Shaping a nanobody against a winged helix regulator

The target was a winged helix-turn-helix transcriptional regulator from Nitrosopumilus sp., or possibly one domain of it. The site spanned helical residues, including Y60, I63, R64, D67 and E68, and neighboring strands bearing L74, R84, F86 and Y88.

Target sequence: MALVCYHGEIPHKINQERANSILKTVLDLNRRKIIFCIKNEPKTISQISEETGLSISSVYRKIRKLDEKKLLFLSGNINLHKKREFRYKSKIRKVVVVFDKNSIDVKIYSN

The binder was a 113-residue nanobody, numbered here sequentially, without an antibody scheme.

Starting sequence: EVQLVESGGGVVQPGGSLRLSCVASRIGFDLFLMAWYRQTPGNQRDWLATISFSGQTLYADSVKGRFTVSRDNAKNTVYLQMNSLRPEDTALYYCRDEVNKYWGQGTLVTVSS

Computed backbone of the complex, before any changes:
């Protein structure tokens, strides 16, 4: 069984527990909506809520869970009103699972 | 409903170190983004550092390299390790829950000879 995470072209082995956690995350419909929303650029909780249709509180809970699983990049800016504004970007770009023969191969491509 | 209690402040000489603690009184509350701020008289509270539940950190340029934020999620506690302290670090230091917008009462740090 090959469990590999790619940072660009560089493969890194990952353990089964990590791979399973990532697979469970991308199979959850609402977490997947958020991942798609923040895959290409960092976004605020308000932007994620607007684009996914999920409530602010639901987005916070899901973003917290993604942070727990170490699947987010956190960044921050001071906005035009001099307040700290936090932004979130997915660490997951692509997940490939091959269920074939007597094995399962999992490849995870990071941002 | 959440109470944040800072401790560890005191008087220290320039170049010294202090470790501040912030304990949340309510277990099971969403302690996602926790932050440290400081305030001098007549000024707004200045952001210093933020830490996520998983330990991702952000720092203000003024303290980067000297201050380190960490957390112990089992104890609902966030820490601020302050090294190489200067007189201009004298302030009231606050912990904040950035998601729920709760503040602690603050702990005083005085850096003087």
């Amino acid at each position: 069984m090959a469990l590999v995470c790619y940072h660009g072209e560089i493969p890194h082995k990952i353990n089964q527990e990590r791979a399973n956690s990532i697979l469970k995350t991308v199979l959850d419909l609402n977490r997947r909506k958020i991942i798609f929303c923040i895959k290409n650029e960092p976004k605020t909780i308000s932007q994620i809520s607007e684009e996914t249709g999920l409530s602010i509180s639901s987005v916070y809970r899901k973003i917290r869970k993604l942070d727990e699983k170490k699947l987010l990049f956190l960044s921050g800016n001071i906005n035009l009103h001099k307040k700290r504004e936090f932004r979130y970007k997915s660490k997951i770009r692509k997940v490939v699972v091959v269920f074939d023969k007597n094995s399962i191969d999992v490849k995870i491509y990071s941002n | 409903e959440v109470q944040l209690v800072e401790s560890g402040g005191g008087v220290v000489q320039p170049g010294g170190s202090l470790r501040l603690s912030c304990v949340a009184s309510r277990i099971g509350f969403d302690l996602f983004l926790m932050a440290w701020y400081r305030q001098t008289p007549g000024n707004q509270r200045d952001w210093l550092a933020t830490i996520s539940f998983s330990g991702q950190t952000l720092y203000a340029d003024s303290v980067k390299g000297r201050f380190t934020v960490s957390r112990d999620n089992a104890k609902n506690t966030v820490y601020l390790q302050m090294n190489s302290l200067r007189p201009e670090d004298t302030a009231l230091y606050y912990c904040r829950d950035e998601v729920n917008k709760y503040w602690g009462q603050g702990t005083l740090v005085t850096v003087s000879s």

All structures, and all verdicts on whether binding rose, fell or held, came from computation rather than measurement. Every mutation was made in the nanobody, on the best design so far, called the current lead.

Round 1. The first variant combined F29T, Q56V and V99H. In the binder, F29 had no steady contact, Q56 hydrogen-bonded to target D67 and the backbone of L72 and L74, and V99 rested on target Y60. Predicted binding was about unchanged, so the starting design remained the current lead. V56 only packed on L74, T29 stayed unengaged, and H99 met Y60, as did binder D30 and F32. The extra packing may have offset the lost hydrogen bonds.

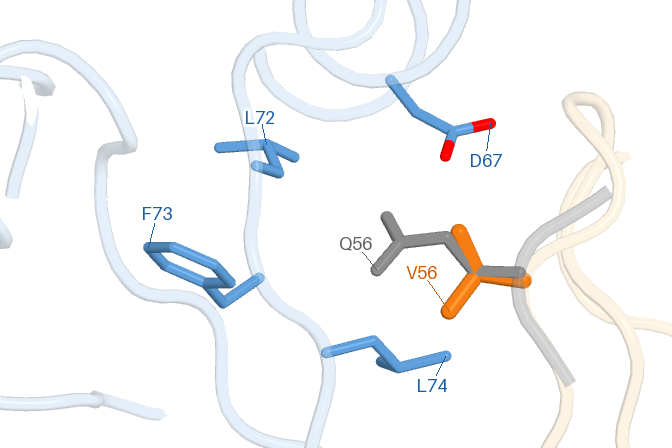
Q56V beside target D67, L72, F73 and L74, with the old side chain gray, the new one orange and target residues blue. Here and below, any dashes link polar atoms that lie close in one sampled model; some don't hold up in repeat predictions, and the text doesn't count them.

Round 2. Q56V and V99H were tried without F29T, again replacing the glutamine at target D67 and the valine on Y60. The calculation found the pair tolerated, but it was not adopted. V56 kept only its L74 contact, while H99 packed on target I45 and Y60 and hydrogen-bonded to Y88. Polar bonding lost at one end was perhaps repaid at the other.

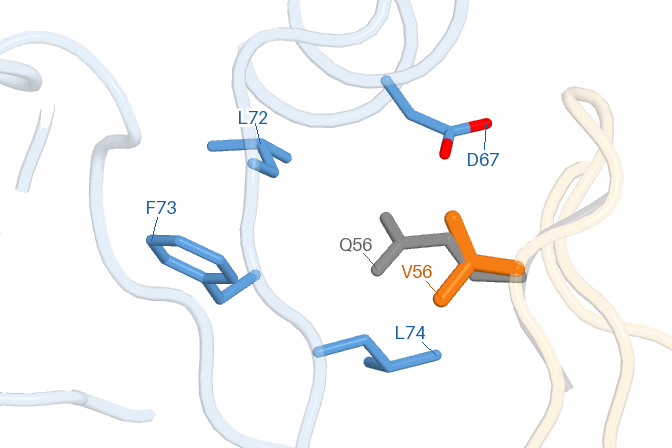
Q56V with target D67, L72, F73 and L74.

Round 3. F32L changed the CDR1 ring that lay against target I63, R64, D67 and Y88. The variant was predicted to bind far worse and could not be placed reliably on the target. In this setting, the smaller leucine may have left that patch underfilled.

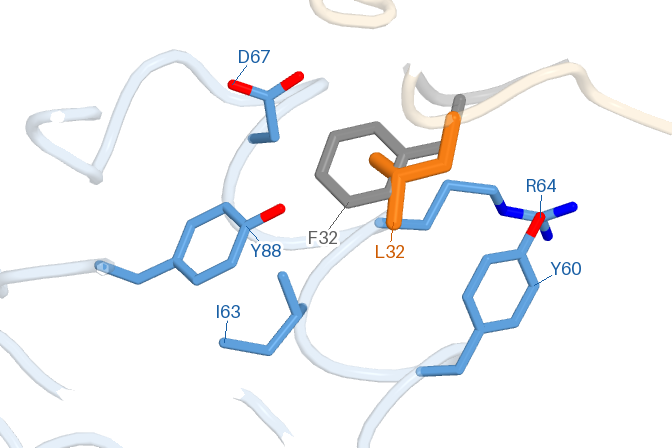
F32L among target Y60, I63, R64, D67 and Y88.

Round 4. N100F put an aromatic ring in CDR3, where the asparagine had no lasting contact. It scored below the current lead. Yet F100 and binder F32 reached target Y60, and binder L33 gained L74 and Y88. These added contacts did not explain the decline.

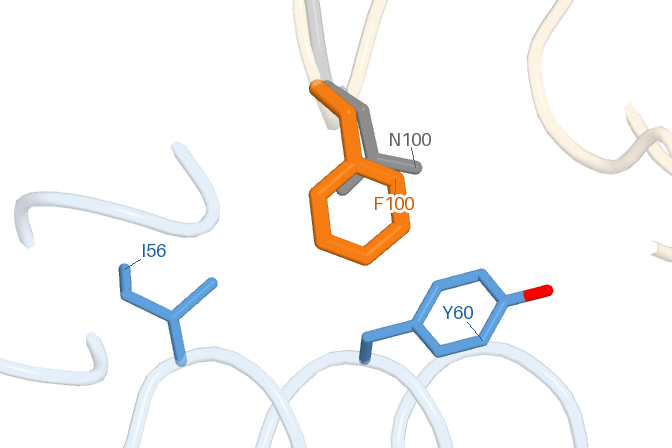
N100F near target I56 and Y60, with the old binder overlaid on the new pose.

Round 5. S52G and L58S came together in CDR2. The serine had hydrogen-bonded to target D67, and the leucine had covered target L74, S75 and F86. The pair was predicted to be severely damaging, and no dependable complex emerged. Removing both a hydroxyl and a hydrophobic support probably loosened the loop's hold, though their shares could not be separated.

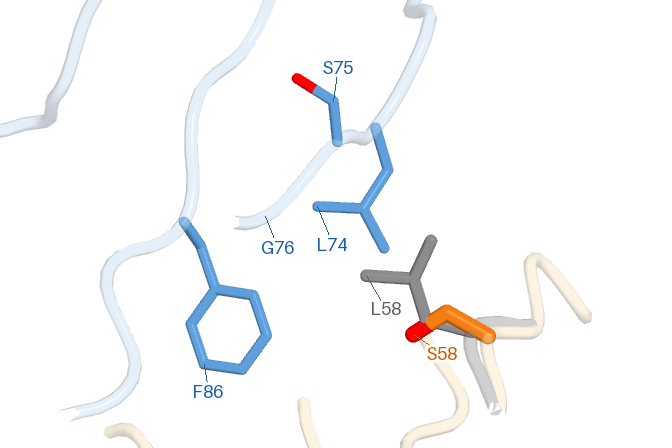
L58S by target L74, S75, G76 and F86, with the variant overlaid on the earlier pose.

Round 6. S52A and F53A replaced that same serine and a phenylalanine that packed on target R64 and E68 while bonding to D67 through its backbone. The calculation disfavored the pair. Both alanines only grazed the target, and binder Q56 lost its bond to D67, although binder S54 gained one to K70. The likely cost was a thinner network around the target's aspartate.

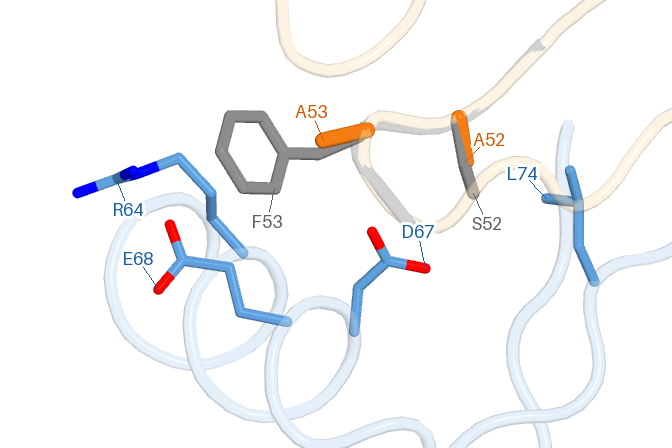
F53A and S52A facing target R64, D67, E68 and L74.

Round 7. F32L was paired with S54K, altering the ring on the target helix and a serine that bonded to target D67 through both backbone and side chain. Predicted binding fell steeply, leaving no credible pose. A long lysine could hardly copy serine's short-range bonds, but F32L alone had already caused such a fall, so the lysine's role was unclear.

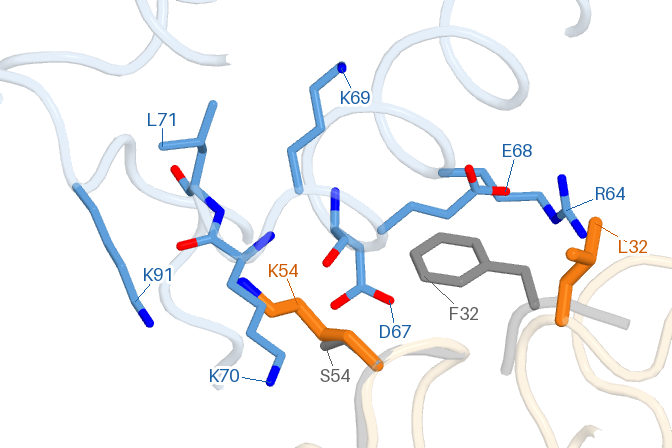
F32L and S54K near target R64, D67, E68 and K70, with the variant overlaid on the earlier pose.

Round 8. D30P replaced the CDR1 aspartate that formed a salt bridge with target R64. It scored level with the current lead and was not kept. P30 packed on R64 and bonded through its backbone to target Y60. Binder F32 and L33 gained packing, while F53 lost R64. The salt bridge seemed replaceable, perhaps because exposed charge pairs often contribute little in water.

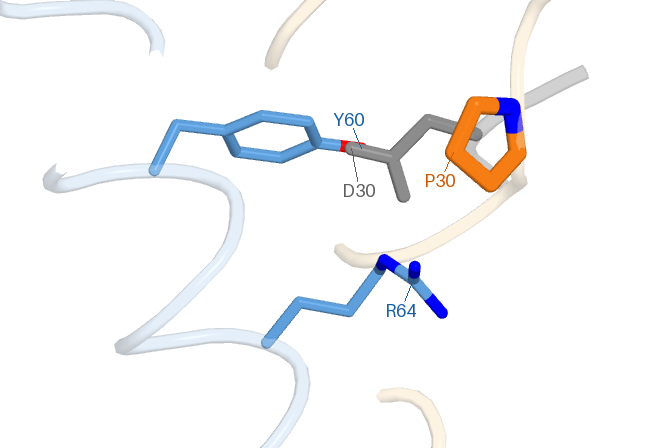
D30P beside target Y60 and R64.

Round 9. F53Y and S54H changed the binder's ring on target R64 and E68 and its serine at D67. They were predicted to diminish binding sharply, and the docking became uncertain. Histidine may have been too bulky for the close fit around D67, but the tyrosine's added hydroxyl could also have contributed.

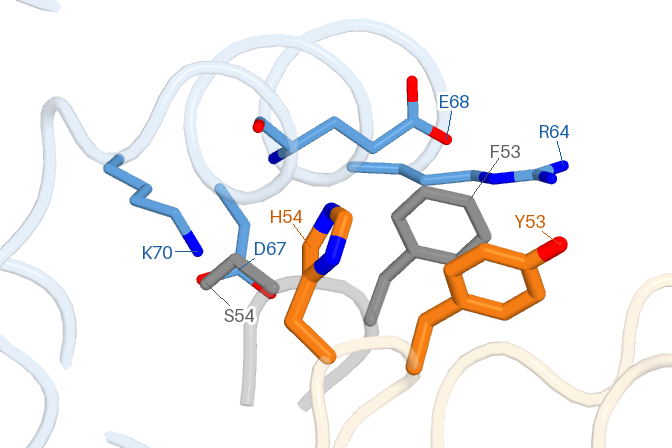
S54H and F53Y with target R64, D67, E68 and K70.

Round 10. F53N, on its own, exchanged the ring lying on target R64 and E68 for a small amide. The variant was predicted to bind worse. N53 merely brushed R64, D67 and E68. This suggested that a broad nonpolar face suited the carbon stems of those charged side chains better than a short polar group.

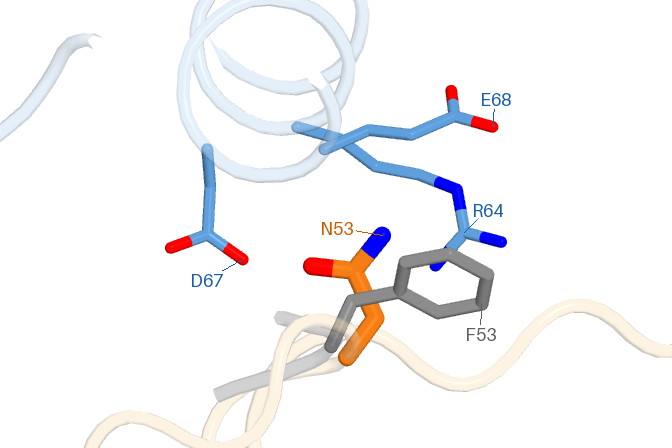
F53N opposite target R64, D67 and E68.

Round 11. S54K, Q56I and E98Y replaced the binder's serine and glutamine at target D67, plus a CDR3 glutamate resting on target F86. The trio scored far below the current lead, without a trustworthy pose. Losing both polar side chains may have left D67 poorly satisfied, though no single mutation could be blamed.

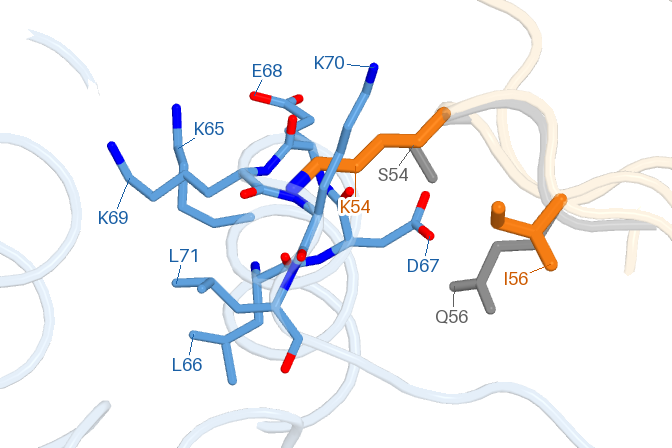
Q56I and S54K near target L66, D67, E68 and K70, with the variant overlaid on the earlier pose.

Round 12. F32G, L33F and F53H altered the binder's two rings on the target helix and its leucine on target F86. The calculation strongly disfavored them and settled on no convincing arrangement. Glycine presumably left a gap, while the larger side chain at 33 may have crowded its neighbors.

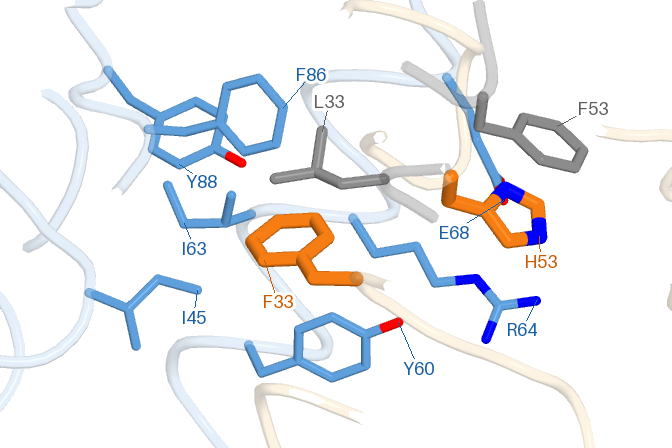
L33F and F53H with target Y60, R64, E68, F86 and Y88.

Round 13. D30P and V99H were combined, replacing the salt bridge to target R64 and the valine on Y60. The pair was predicted to boost binding and became the current lead. P30 lightly touched R64 and E68, H99 and binder F32 packed on Y60, and binder F53 left R64. These contacts offered little explanation. Since neither mutation had brought a net gain earlier, they may have worked jointly, with proline stiffening CDR1.

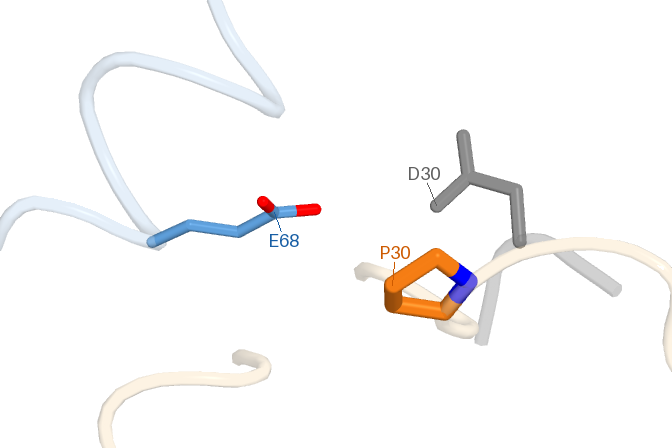
D30P near target E68, with the old binder overlaid on the new pose.

Round 14. L33I reshaped the binder leucine that packed on target F86. This was predicted to be damaging and was dropped. I33 kept F86 and added L74, so lost contact was not the cause. Isoleucine's branch next to the backbone may have fitted the loop less comfortably.

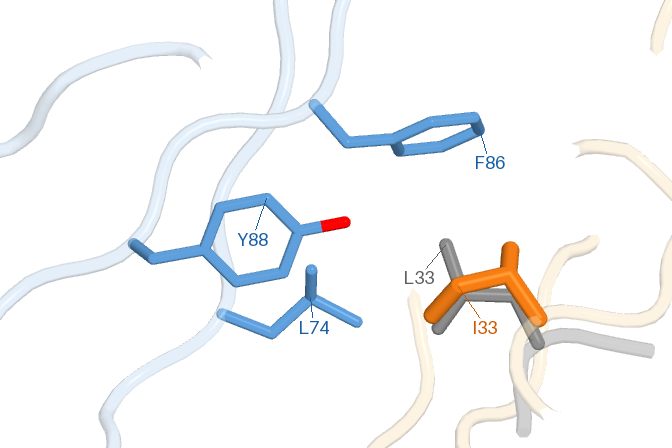
L33I against target L74, F86 and Y88.

Round 15. F32L was tried on the design carrying P30 and H99, where the ring touched target Y60, I63, R64, D67 and Y88. It was predicted to be advantageous and joined the current lead. L32 gave up Y88, kept the helix contacts and added a backbone bond to Y60. Binder H99 now packed on target I45 and Y88 and hydrogen-bonded to the latter. Histidine plausibly filled space vacated by the ring, as the valine in round 3 could not.

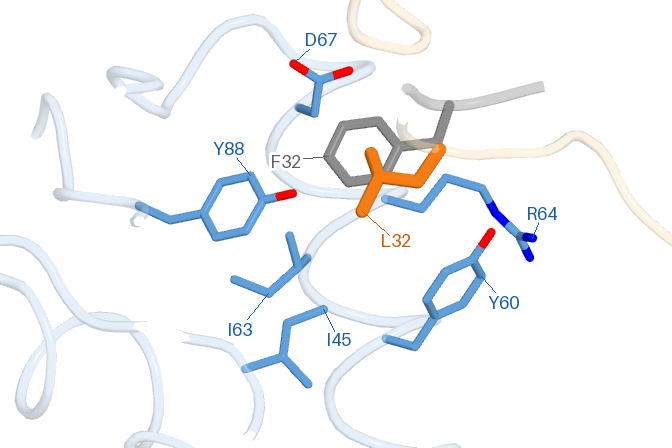
F32L among target I45, Y60, I63, R64, D67 and Y88.

Round 16. L33F and L58P changed the binder leucines on the target's strands, L33 now touching L74, F86 and Y88, and L58 touching L74, S75 and F86. The variant was predicted to bind much worse, and its placement was unreliable. The ring may have been too large, or proline may have distorted the binder's strand.

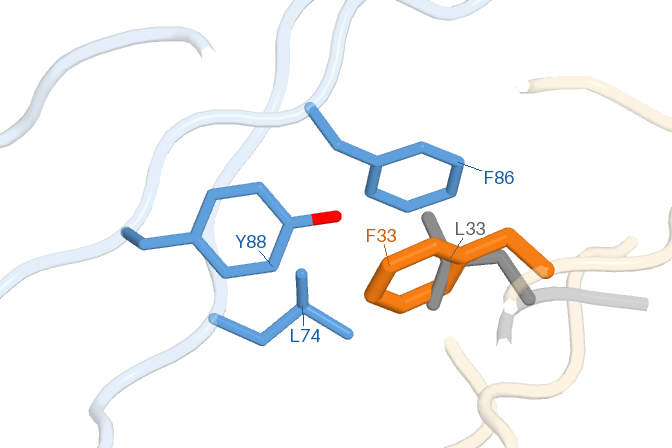
L33F beside target L74, F86 and Y88.

Round 17. L33P alone replaced the leucine spanning target L74, F86 and Y88. It scored far below the current lead, with no well-defined complex. Proline shortens the side chain and constrains the backbone, so this position probably needed leucine's particular reach and shape.

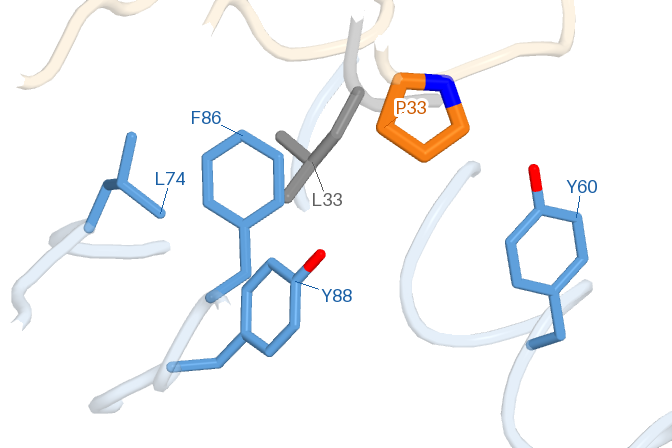
L33P with target Y60, L74, F86 and Y88.

Round 18. F29T, E98I and N100F were applied together. Binder F29 by now packed on target Y60 and R64, E98 lay on F86, and N100 skimmed Y60. The calculation favored the trio, and it was kept. T29 hydrogen-bonded to R64, I98 packed on F86, F100 packed on Y60, and binder L32 gained Y88. Nonpolar side chains plausibly suited those aromatic surfaces, but none could be credited alone, and N100F had scored below the starting design in round 4.

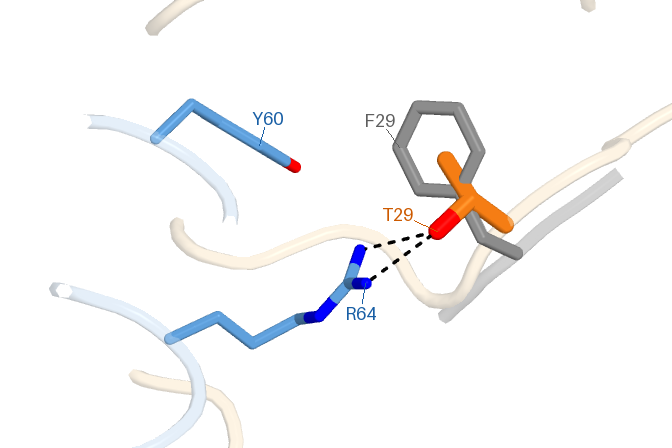
F29T beside target Y60 and R64.

That design was the best overall. Carrying F29T, D30P, F32L, E98I, V99H and N100F, it was predicted to bind far better than the start, with a confidently modelled interface.

Final sequence: EVQLVESGGGVVQPGGSLRLSCVASRIGTPLLLMAWYRQTPGNQRDWLATISFSGQTLYADSVKGRFTVSRDNAKNTVYLQMNSLRPEDTALYYCRDIHFKYWGQGTLVTVSS

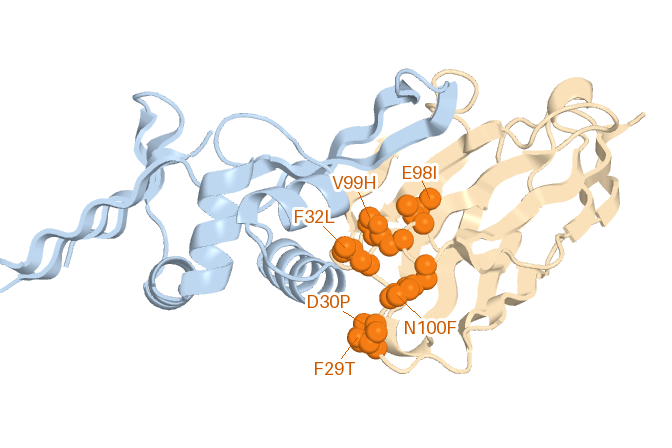
The final complex, with the target pale blue, the binder pale orange and the mutated side chains as orange spheres.

In sum, the predictions favored a polar grip on target D67 flanked by well-fitted hydrophobic packing. That meant binder S52, S54 and Q56 around the aspartate, with phenylalanine at 53, although valine at 56 was tolerated alongside H99. The target's L74, F86 and Y88 suited leucines at binder positions 33 and 58, with W47, T50 and I98 also covering F86. Around target Y60 and R64, the preferred binder set was T29, P30, L32, H99 and F100, with no need for a salt bridge. The calculations argued against a small side chain at 53, any tested substitute for L33, and combinations that enlarged S54 or replaced S52 or L58. They also warned against moving L32 or F100 alone into the starting design, since both were favored only in the company of other mutations.